Client: The target is D,D-heptose 1,7-bisphosphate phosphatase from an unclassified Candidatus Micrarchaeota, possibly just one domain of it: MKKKAVFLDRDGVINEYNEGYVKNVGEFRFIEGALEGMKVLHDAGFLLFIISNQAGVAKGRVRHEDLEGIGRHMEVELGKKGVEIKKTYYCTHSREENCNCRKPKTRFLLEAAEEFGISLQDSWVVGDNTSDIKMGKDAGCKTVLVKTGLGGRDGNFNVNADFVCEDLLEAAGRIVERSAD

My starting design is an antibody Fv with these heavy and light chains: VH: DVQLQESGPSLVKPSQTLSLTCSVTGDSVSNHTLSWIRKFPGNRLEYMGYVLDDGRINYNPSLKSRISITRDTSKNQYYLDLNSVTTEDTATYYCANTLRGYWGQGTLVTVSA VL: DIVLTQSPATLSVTPGNSVSLSCRASQSVGLMLHWYQQKSHESPRLLIKFGKVRVSGIPSRFSGSGSGTDFTLSINSVETEDFGMYFCQQFSSSPKTFGGGTKLEIK

Structure prediction before any mutation:
Amino acid sequence: MKKKAVFLDRDGVINEYNEGYVKNVGEFRFIEGALEGMKVLHDAGFLLFIISNQAGVAKGRVRHEDLEGIGRHMEVELGKKGVEIKKTYYCTHSREENCNCRKPKTRFLLEAAEEFGISLQDSWVVGDNTSDIKMGKDAGCKTVLVKTGLGGRDGNFNVNADFVCEDLLEAAGRIVERSAD
Amino acid sequence: DVQLQESGPSLVKPSQTLSLTCSVTGDSVSNHTLSWIRKFPGNRLEYMGYVLDDGRINYNPSLKSRISITRDTSKNQYYLDLNSVTTEDTATYYCANTLRGYWGQGTLVTVSA
Amino acid sequence: DIVLTQSPATLSVTPGNSVSLSCRASQSVGLMLHWYQQKSHESPRLLIKFGKVRVSGIPSRFSGSGSGTDFTLSINSVETEDFGMYFCQQFSSSPKTFGGGTKLEIK
Repeated sequence: MKKKAVFLDRDGVINEYNEGYVKNVGEFRFIEGALEGMKVLHDAGFLLFIISNQAGVAKGRVRHEDLEGIGRHMEVELGKKGVEIKKTYYCTHSREENCNCRKPKTRFLLEAAEEFGISLQDSWVVGDNTSDIKMGKDAGCKTVLVKTGLGGRDGNFNVNADFVCEDLLEAAGRIVERSAD
Repeated sequence: DVQLQESGPSLVKPSQTLSLTCSVTGDSVSNHTLSWIRKFPGNRLEYMGYVLDDGRINYNPSLKSRISITRDTSKNQYYLDLNSVTTEDTATYYCANTLRGYWGQGTLVTVSA
Repeated sequence: DIVLTQSPATLSVTPGNSVSLSCRASQSVGLMLHWYQQKSHESPRLLIKFGKVRVSGIPSRFSGSGSGTDFTLSINSVETEDFGMYFCQQFSSSPKTFGGGTKLEIK
């Protein structure tokens, strides 16, 4: 019954930062090894999800159409490798809106678990931000902090991940290794 | 900077137990998967087994009856015991975190009467 | 056990020329393959992880390609420090295994 998943942050885990927001496909660059890491996880039987805070939409810095365009671009590039993202969840609210979906809130994780029959205790969150780690821990997932992007240096939450890895590719290797047997 | 260092005897007699220690500096053993790997004369490499960061162990089935891998988190060390050795166990023994590419210097162990 | 067959066993090359080293697996390992270099009296050095991703600090003349059962390590414009042994290693299936190696030597 229960499936296993990896919930991925986007910015700083899958793609490189620019000086604020990744506004469109033209600014989107995969981090070296990220596609390979996603393929490793996918081929090991993990469902892949993206959970990303995109406050730039509320602030008028990122258009909904361009956010969707980035998603389509990712699907095309991953599809070339036979990799599927099962679902992408964006919180497009500003912090000031105090919504119910912005990380570290767990709403999207719980929605994915219910919709797709996921065992959160057998699942992982991979992020570059302490809010990702807090979200994962609060929902009962195992957690990996990557040193790409913010590398946990945001300082917003006092949490410890189960693993600290250099990037998504190392994280994928550790997750598969830990989940064997 | 993470460093791995193997230590132990360089000569072991047949039928005895080969015992090696891997000392880790620069990080905690609790943050690593550590592997024992040996290189025979003639450049053949064999993966002997590993200890995951949570303490779970995986042995190469070909060695399972003779091998023991343990760790001591308070000393930041891993241990290899290989029982009932023969001259065919003569090799250079390495401890490694192969996913991160960290290897010890290796220690040559000769099994000879 | 997954058998990794490396060919050729020995490759003699003049510095400046390019070479390709083969690793074939007896069954698919997906991307779960590493390439190592080992020079005399040294420990193995990880060059390429997951079949194709160069490790930080490894010169760009090294590249990896392939997936499944057929993998290639390429060295463009071989330099004198590149001579030594090259091993592939799979970690898809237990036990993890190494190939028999290719010796890269000066012609």

Numbering runs sequentially along each chain, without an antibody scheme. What is the site like?

Consultant: It centres on the target's C-terminal helix, from Leu169 to Arg178, with a strand around Phe163 and another helix carrying Glu36, Val40 and Asp43 alongside. The heavy chain mainly faces the charged residues Glu170, Arg174, Glu177 and Arg178. The light chain covers a more hydrophobic patch around Val40, Leu169 and Gly173. Every structure here, and every gain, loss or tie, is a computed estimate and not a measurement.

Client: What happens with proline in place of heavy Leu52?

Consultant: Predicted affinity decreases sharply. Leu52, in CDR-H2, rests against the target's Glu177, whereas the mutant cannot be placed on the target with confidence. Proline shortens the side chain and constrains the backbone, so it may both remove that packing and distort the loop.

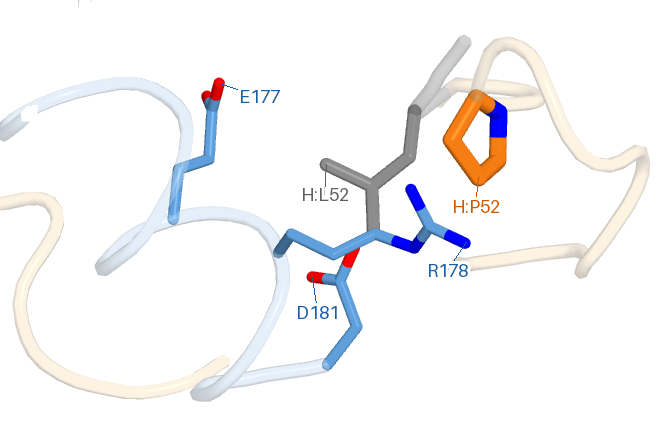
Proline in place of heavy Leu52 near target Glu177, Arg178 and Asp181, with the old side chain gray, the new one orange and target residues blue. Only one of the repeated predictions is pictured each time, with dashes for its possible hydrogen bonds; some don't hold up in repeat predictions, and the text doesn't count them.

Client: And asparagine in place of light Gly30?

Consultant: Predicted affinity is essentially unchanged. The glycine, in CDR-L1, has no lasting contact with the target, and asparagine reaches far enough to lie against Asp43. That peripheral contact seems to add little by itself, so the starting design remains the baseline.

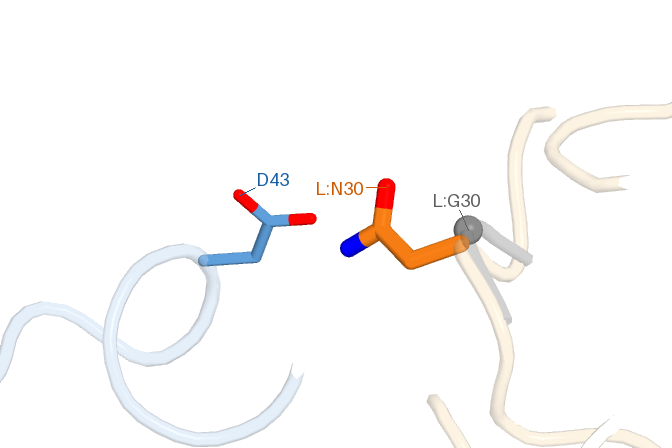
Asparagine in place of light Gly30, beside target Asp43.

Client: How about aspartate in place of light Lys52?

Consultant: This is expected to reduce affinity greatly. The CDR-L2 lysine lies against the target's Glu36, though it also sits near the like-charged Lys81. With aspartate, no reliable binding arrangement emerges. A plausible reading is that a negative charge beside Glu36 costs more than relieving the repulsion from Lys81 gains.

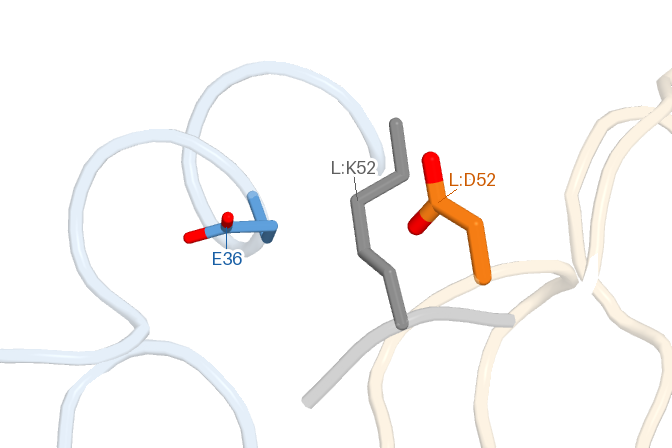
Aspartate in place of light Lys52, beside target Glu36.

Client: What does tryptophan in place of heavy Leu99 do?

Consultant: It performs about as well as the baseline in silico and is not kept. Leu99, in CDR-H3, covers the target's Gly173 and Arg174. Tryptophan does the same, and also touches and hydrogen-bonds to Glu177. Meanwhile heavy Arg100 comes close to the target's Lys147, and that repulsion may offset the gain. There appears to be room here for a large side chain.

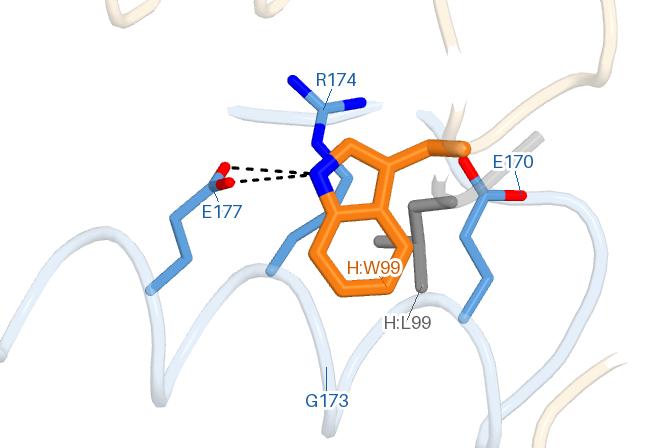
Tryptophan in place of heavy Leu99, with target Glu170, Gly173, Arg174 and Glu177.

Client: What about lysine in place of heavy Asn58?

Consultant: Predicted affinity increases, and this mutant becomes the baseline. The asparagine in CDR-H2 makes no consistent contact, while lysine forms a salt bridge with Asp181, the target's C-terminal residue. Its length and positive charge probably let it use an acidic group that asparagine leaves unengaged.

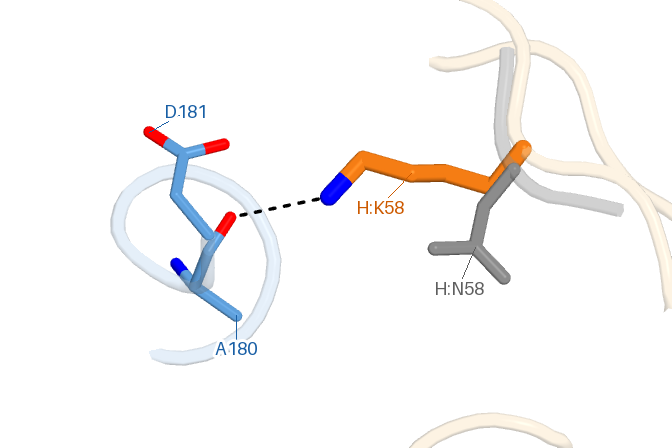
Lysine in place of heavy Asn58, near target Ala180 and Asp181.

Client: On that baseline, how does tyrosine in place of heavy Leu52 fare?

Consultant: It underperforms badly in silico. Tyrosine sits against the target's Glu177 just as leucine does, so the contacts do not explain the drop. Taken with proline, it suggests that the position is particular about shape, and that a long, flat ring fits less well than a branched aliphatic chain.

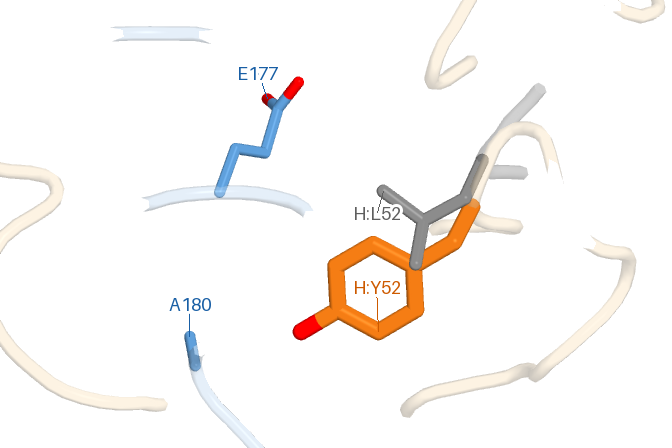
Tyrosine in place of heavy Leu52, near target Glu177 and Ala180.

Client: And glutamine in place of heavy His32?

Consultant: The modelled interface improves, so glutamine joins Lys58 in the baseline. Both the old and new CDR-H1 side chains only graze the target's Arg174, which leaves the gain without a clear structural cause. A flexible, neutral amide is a reasonable neighbour for arginine, but that is only a chemical inference.

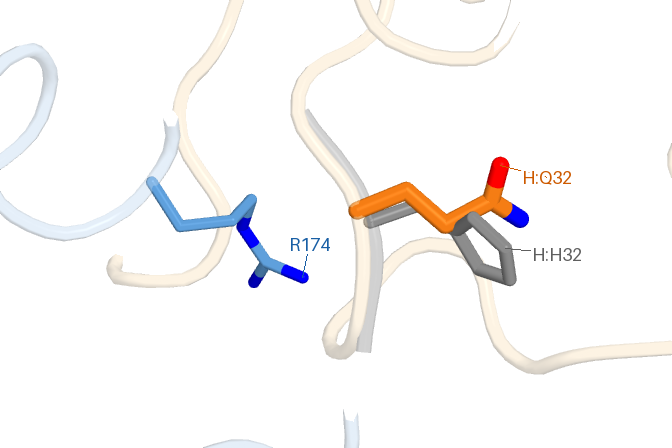
Glutamine in place of heavy His32, near target Arg174.

Client: Suppose asparagine in place of light Gly30 is combined with arginine in place of light Lys96.

Consultant: Together they are expected to enhance affinity, and both are carried forward. Asn30 again meets the target's Asp43. Arg96, in CDR-L3, keeps the salt bridge that lysine makes with Glu177. Elsewhere, heavy Arg56 gains a hydrogen bond to the backbone of target Ala180, and heavy Lys58 loses its packing against Asp181.

Arginine's broad guanidinium group may suit the glutamate better, and Asn30 alone is neutral on the starting design. Still, Arg96 is not seen alone, so the credit belongs to the pair.

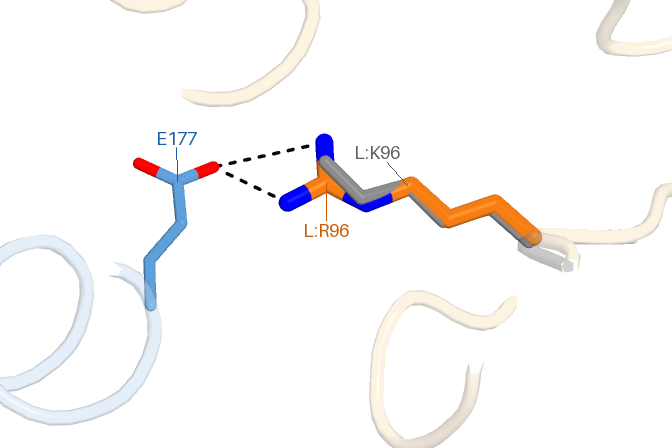
Arginine in place of light Lys96, beside target Glu177.

Client: What about glutamate in place of heavy Arg100, with leucine in place of light Phe50?

Consultant: Predicted affinity decreases steeply, and the complex can no longer be modelled with confidence. In the baseline, Arg100 of CDR-H3 lies along the target's Glu170 and forms a salt bridge with it. Phe50 of CDR-L2 spans Val40, Leu169 and Gly173. Glutamate would set acid against acid, and leucine would cover less of the hydrophobic patch. Either could be responsible.

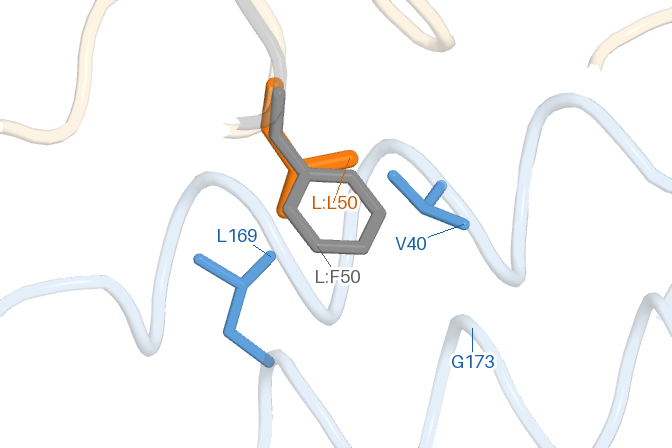
Leucine in place of light Phe50, with the mutant laid onto the earlier design's pose beside target Val40, Leu169 and Gly173.

Client: And arginine in place of light Asn30, with asparagine in place of light Lys49?

Consultant: The modelled interface deteriorates considerably. Arg30 trades asparagine's packing against target Asp43 for a hydrogen bond to that residue's backbone, without forming the salt bridge one might expect. Lys49, a framework residue, leans on the target's Leu169, which the shorter asparagine hardly reaches. The lost packing may matter, but this mutant cannot separate the two changes.

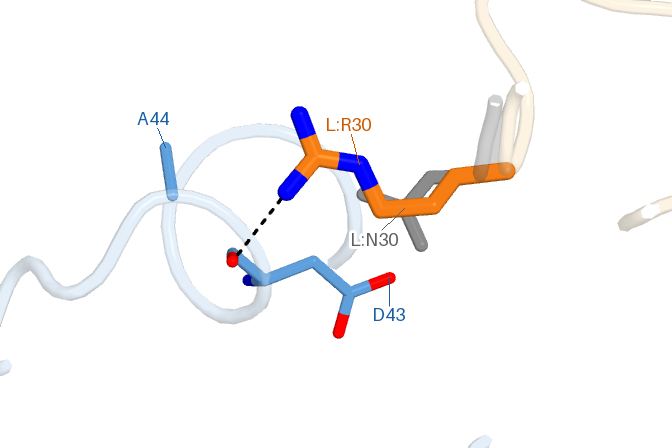
Arginine in place of light Asn30, near target Asp43 and Ala44.

Client: How does isoleucine in place of light Phe50 do, together with leucine in place of light Arg96?

Consultant: The pair falls far short of the baseline in silico, with no dependable placement on the target. Isoleucine lacks the broad ring that covers Val40, Leu169 and Gly173, and leucine cannot make a salt bridge with Glu177. Both mutants that replace Phe50 fare poorly, but each also removes an arginine paired with a glutamate, so the ring's own contribution stays uncertain.

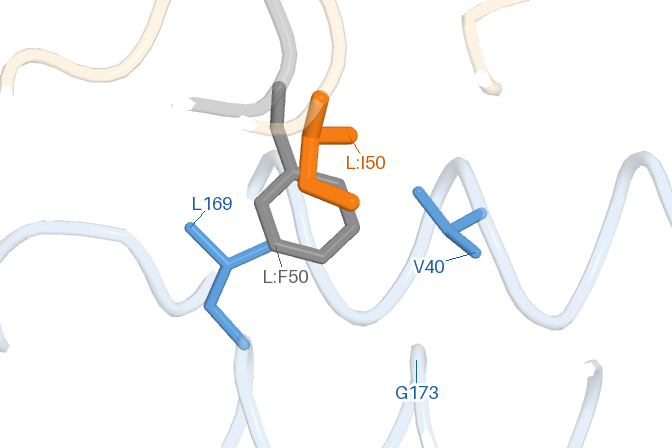
Isoleucine in place of light Phe50, with target Val40, Leu169 and Gly173.

Client: Heavy Arg56 sits near the target's Arg178, a like charge. What happens with isoleucine in its place?

Consultant: That is expected to reduce affinity substantially. Despite the neighbouring charge, this CDR-H2 arginine hydrogen-bonds to the backbone of target Arg178 and Ala180. Isoleucine's side chain cannot do so, and the mutant's position on the target becomes uncertain. Holding the backbone at the end of the helix apparently outweighs the repulsion.

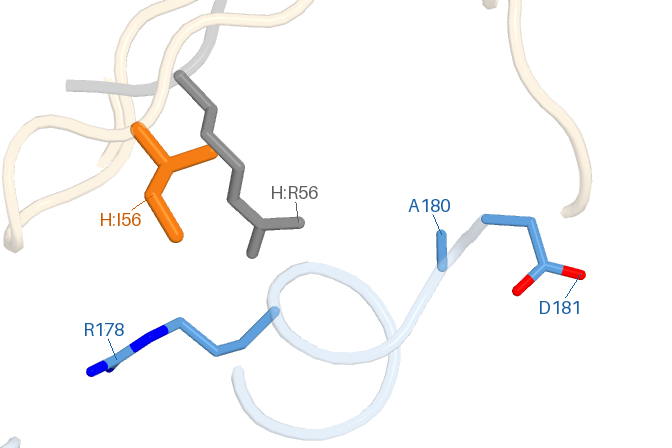
Isoleucine in place of heavy Arg56, near target Arg178, Ala180 and Asp181.

Client: And glutamate in place of heavy Thr33?

Consultant: Predicted affinity decreases by a wide margin. Thr33, in CDR-H1, nestles against the target's Glu177 and hydrogen-bonds to it, while the mutant yields no trustworthy complex. Glutamate probably crowds the space and puts a negative charge against another, where threonine offers a compact hydrogen-bond donor.

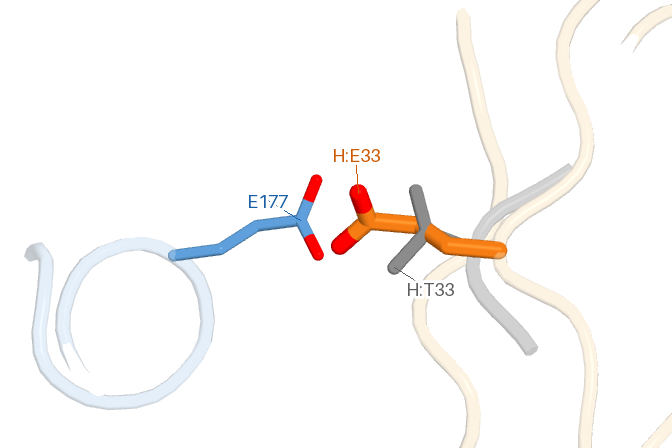
Glutamate in place of heavy Thr33, with the mutant laid onto the earlier design's pose beside target Glu177.

Client: What about threonine in place of light Lys49, by itself?

Consultant: The modelled interface deteriorates markedly. Like asparagine at this position, threonine only brushes the target's Leu169, and here no second change shares the blame. The long hydrocarbon part of lysine seems to supply packing that short polar residues cannot, although the loss of positive charge could also contribute.

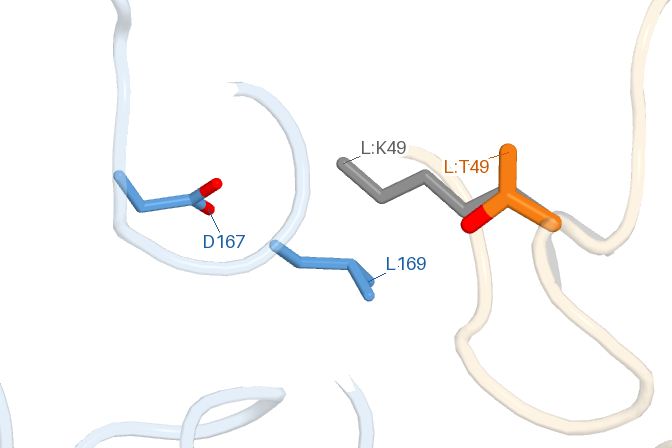
Threonine in place of light Lys49, near target Asp167 and Leu169.

Client: What does glycine in place of heavy Leu52 do?

Consultant: It strongly underperforms the baseline in silico. Glycine loses leucine's contact with target Glu177, and the antibody shifts on the target. In the heavy chain, Thr33 loses its packing and hydrogen bond with Glu177, and Asn31 loses its backbone hydrogen bond to Arg174.

New heavy-chain contacts do not compensate: Asp54 meets Phe163, and Arg56 lies against Arg178 and forms a salt bridge with Asp181. With proline and tyrosine also disfavored, leucine's particular size and shape probably help seat the heavy chain.

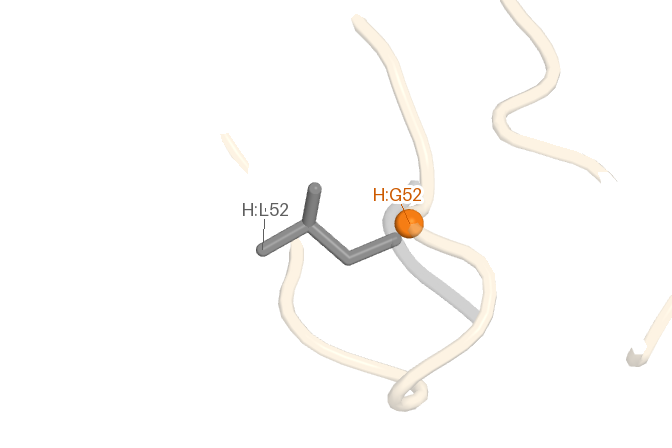
Glycine in place of heavy Leu52, with the old binder laid onto the new pose and no target residue near enough to draw.

Client: And threonine in place of heavy Leu99?

Consultant: Predicted affinity is much lower. Threonine gives up leucine's cover of target Gly173 and Arg174 and only skims Glu177. Neighbouring heavy Arg100 also stops packing against Glu170. Since tryptophan is tolerated, the position seems to need enough hydrophobic bulk to reach the helix, where glycine's lack of a side chain leaves space to fill.

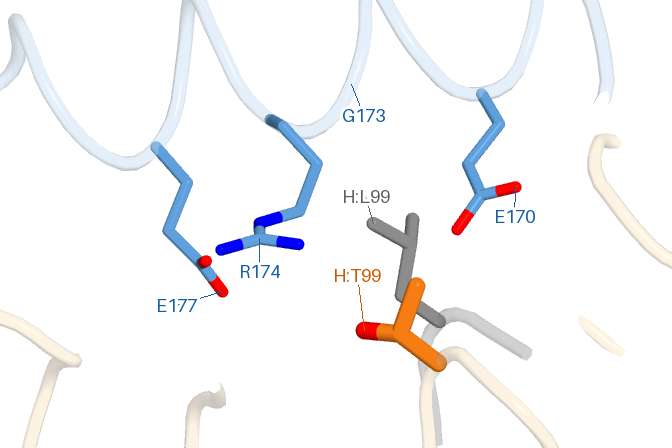
Threonine in place of heavy Leu99, with target Glu170, Gly173, Arg174 and Glu177.

Client: What about tryptophan in place of heavy Leu34, with threonine in place of light Lys52?

Consultant: This mutant outperforms the baseline in silico, and both changes are kept. Neither leucine nor tryptophan at heavy position 34, in CDR-H1, makes a sustained contact with the target, but nearby Gln32 gains a hydrogen bond to Arg174. Light Thr52 has only faint contact with Glu36 and removes the positive charge near Lys81.

Tryptophan may adjust the loop from within, while threonine may ease repulsion without bringing aspartate's negative charge toward Glu36. Neither change is isolated, so both explanations are tentative.

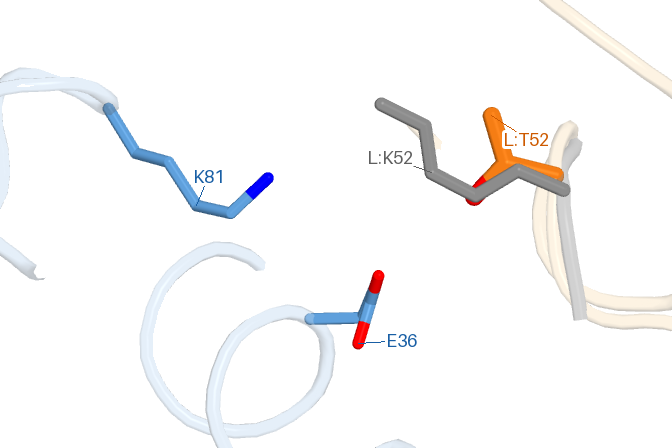
Threonine in place of light Lys52, with target Glu36 and Lys81.

Client: Which design is best overall?

Consultant: That last mutant. Its predicted affinity is far higher than the starting design's, and its interface is modelled with confidence. It carries heavy Gln32, Trp34 and Lys58, with light Asn30, Thr52 and Arg96. Its sequences are: VH: DVQLQESGPSLVKPSQTLSLTCSVTGDSVSNQTWSWIRKFPGNRLEYMGYVLDDGRIKYNPSLKSRISITRDTSKNQYYLDLNSVTTEDTATYYCANTLRGYWGQGTLVTVSA VL: DIVLTQSPATLSVTPGNSVSLSCRASQSVNLMLHWYQQKSHESPRLLIKFGTVRVSGIPSRFSGSGSGTDFTLSINSVETEDFGMYFCQQFSSSPRTFGGGTKLEIK

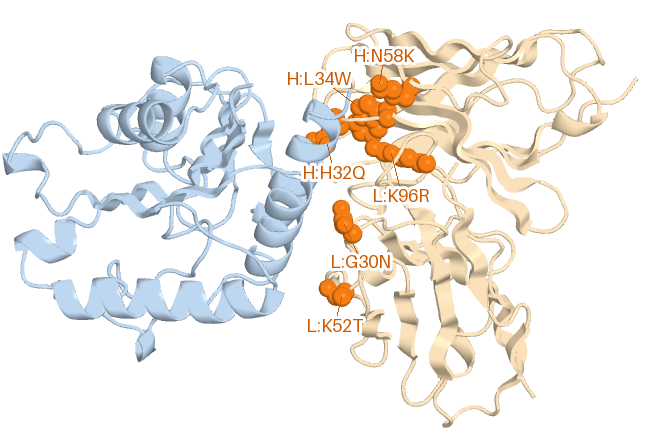
The whole final complex, with the target pale blue, the binder pale orange and side chains that differ from the start as orange spheres.

Client: So what does this target want from a binder?

Consultant: The predictions favor close packing and complementary charge along its C-terminal helix. Target Glu177 is the hub, met by a small hydroxyl side chain at heavy 33, leucine at heavy 52 and a positive residue at light 96. Heavy Arg56 holds the backbone at the helix end, Lys58 reaches Asp181, and Gln32 meets Arg174. Heavy Arg100 pairs with Glu170, and Asp53 and Asp54 face the target's arginines, though those aspartates are never varied.

On the hydrophobic surface, the predictions favor leucine or tryptophan at heavy 99 and the long lysine at light 49. Light Phe50 is probably worth keeping too, although it is only replaced in combination.

They disfavor acidic residues facing Glu36, Glu177 and probably Glu170, short polar residues at heavy 99 or light 49, and proline, tyrosine or glycine at heavy 52. They also caution against removing heavy Arg56 merely because a like charge is nearby, since its backbone hydrogen bonds appear to matter more.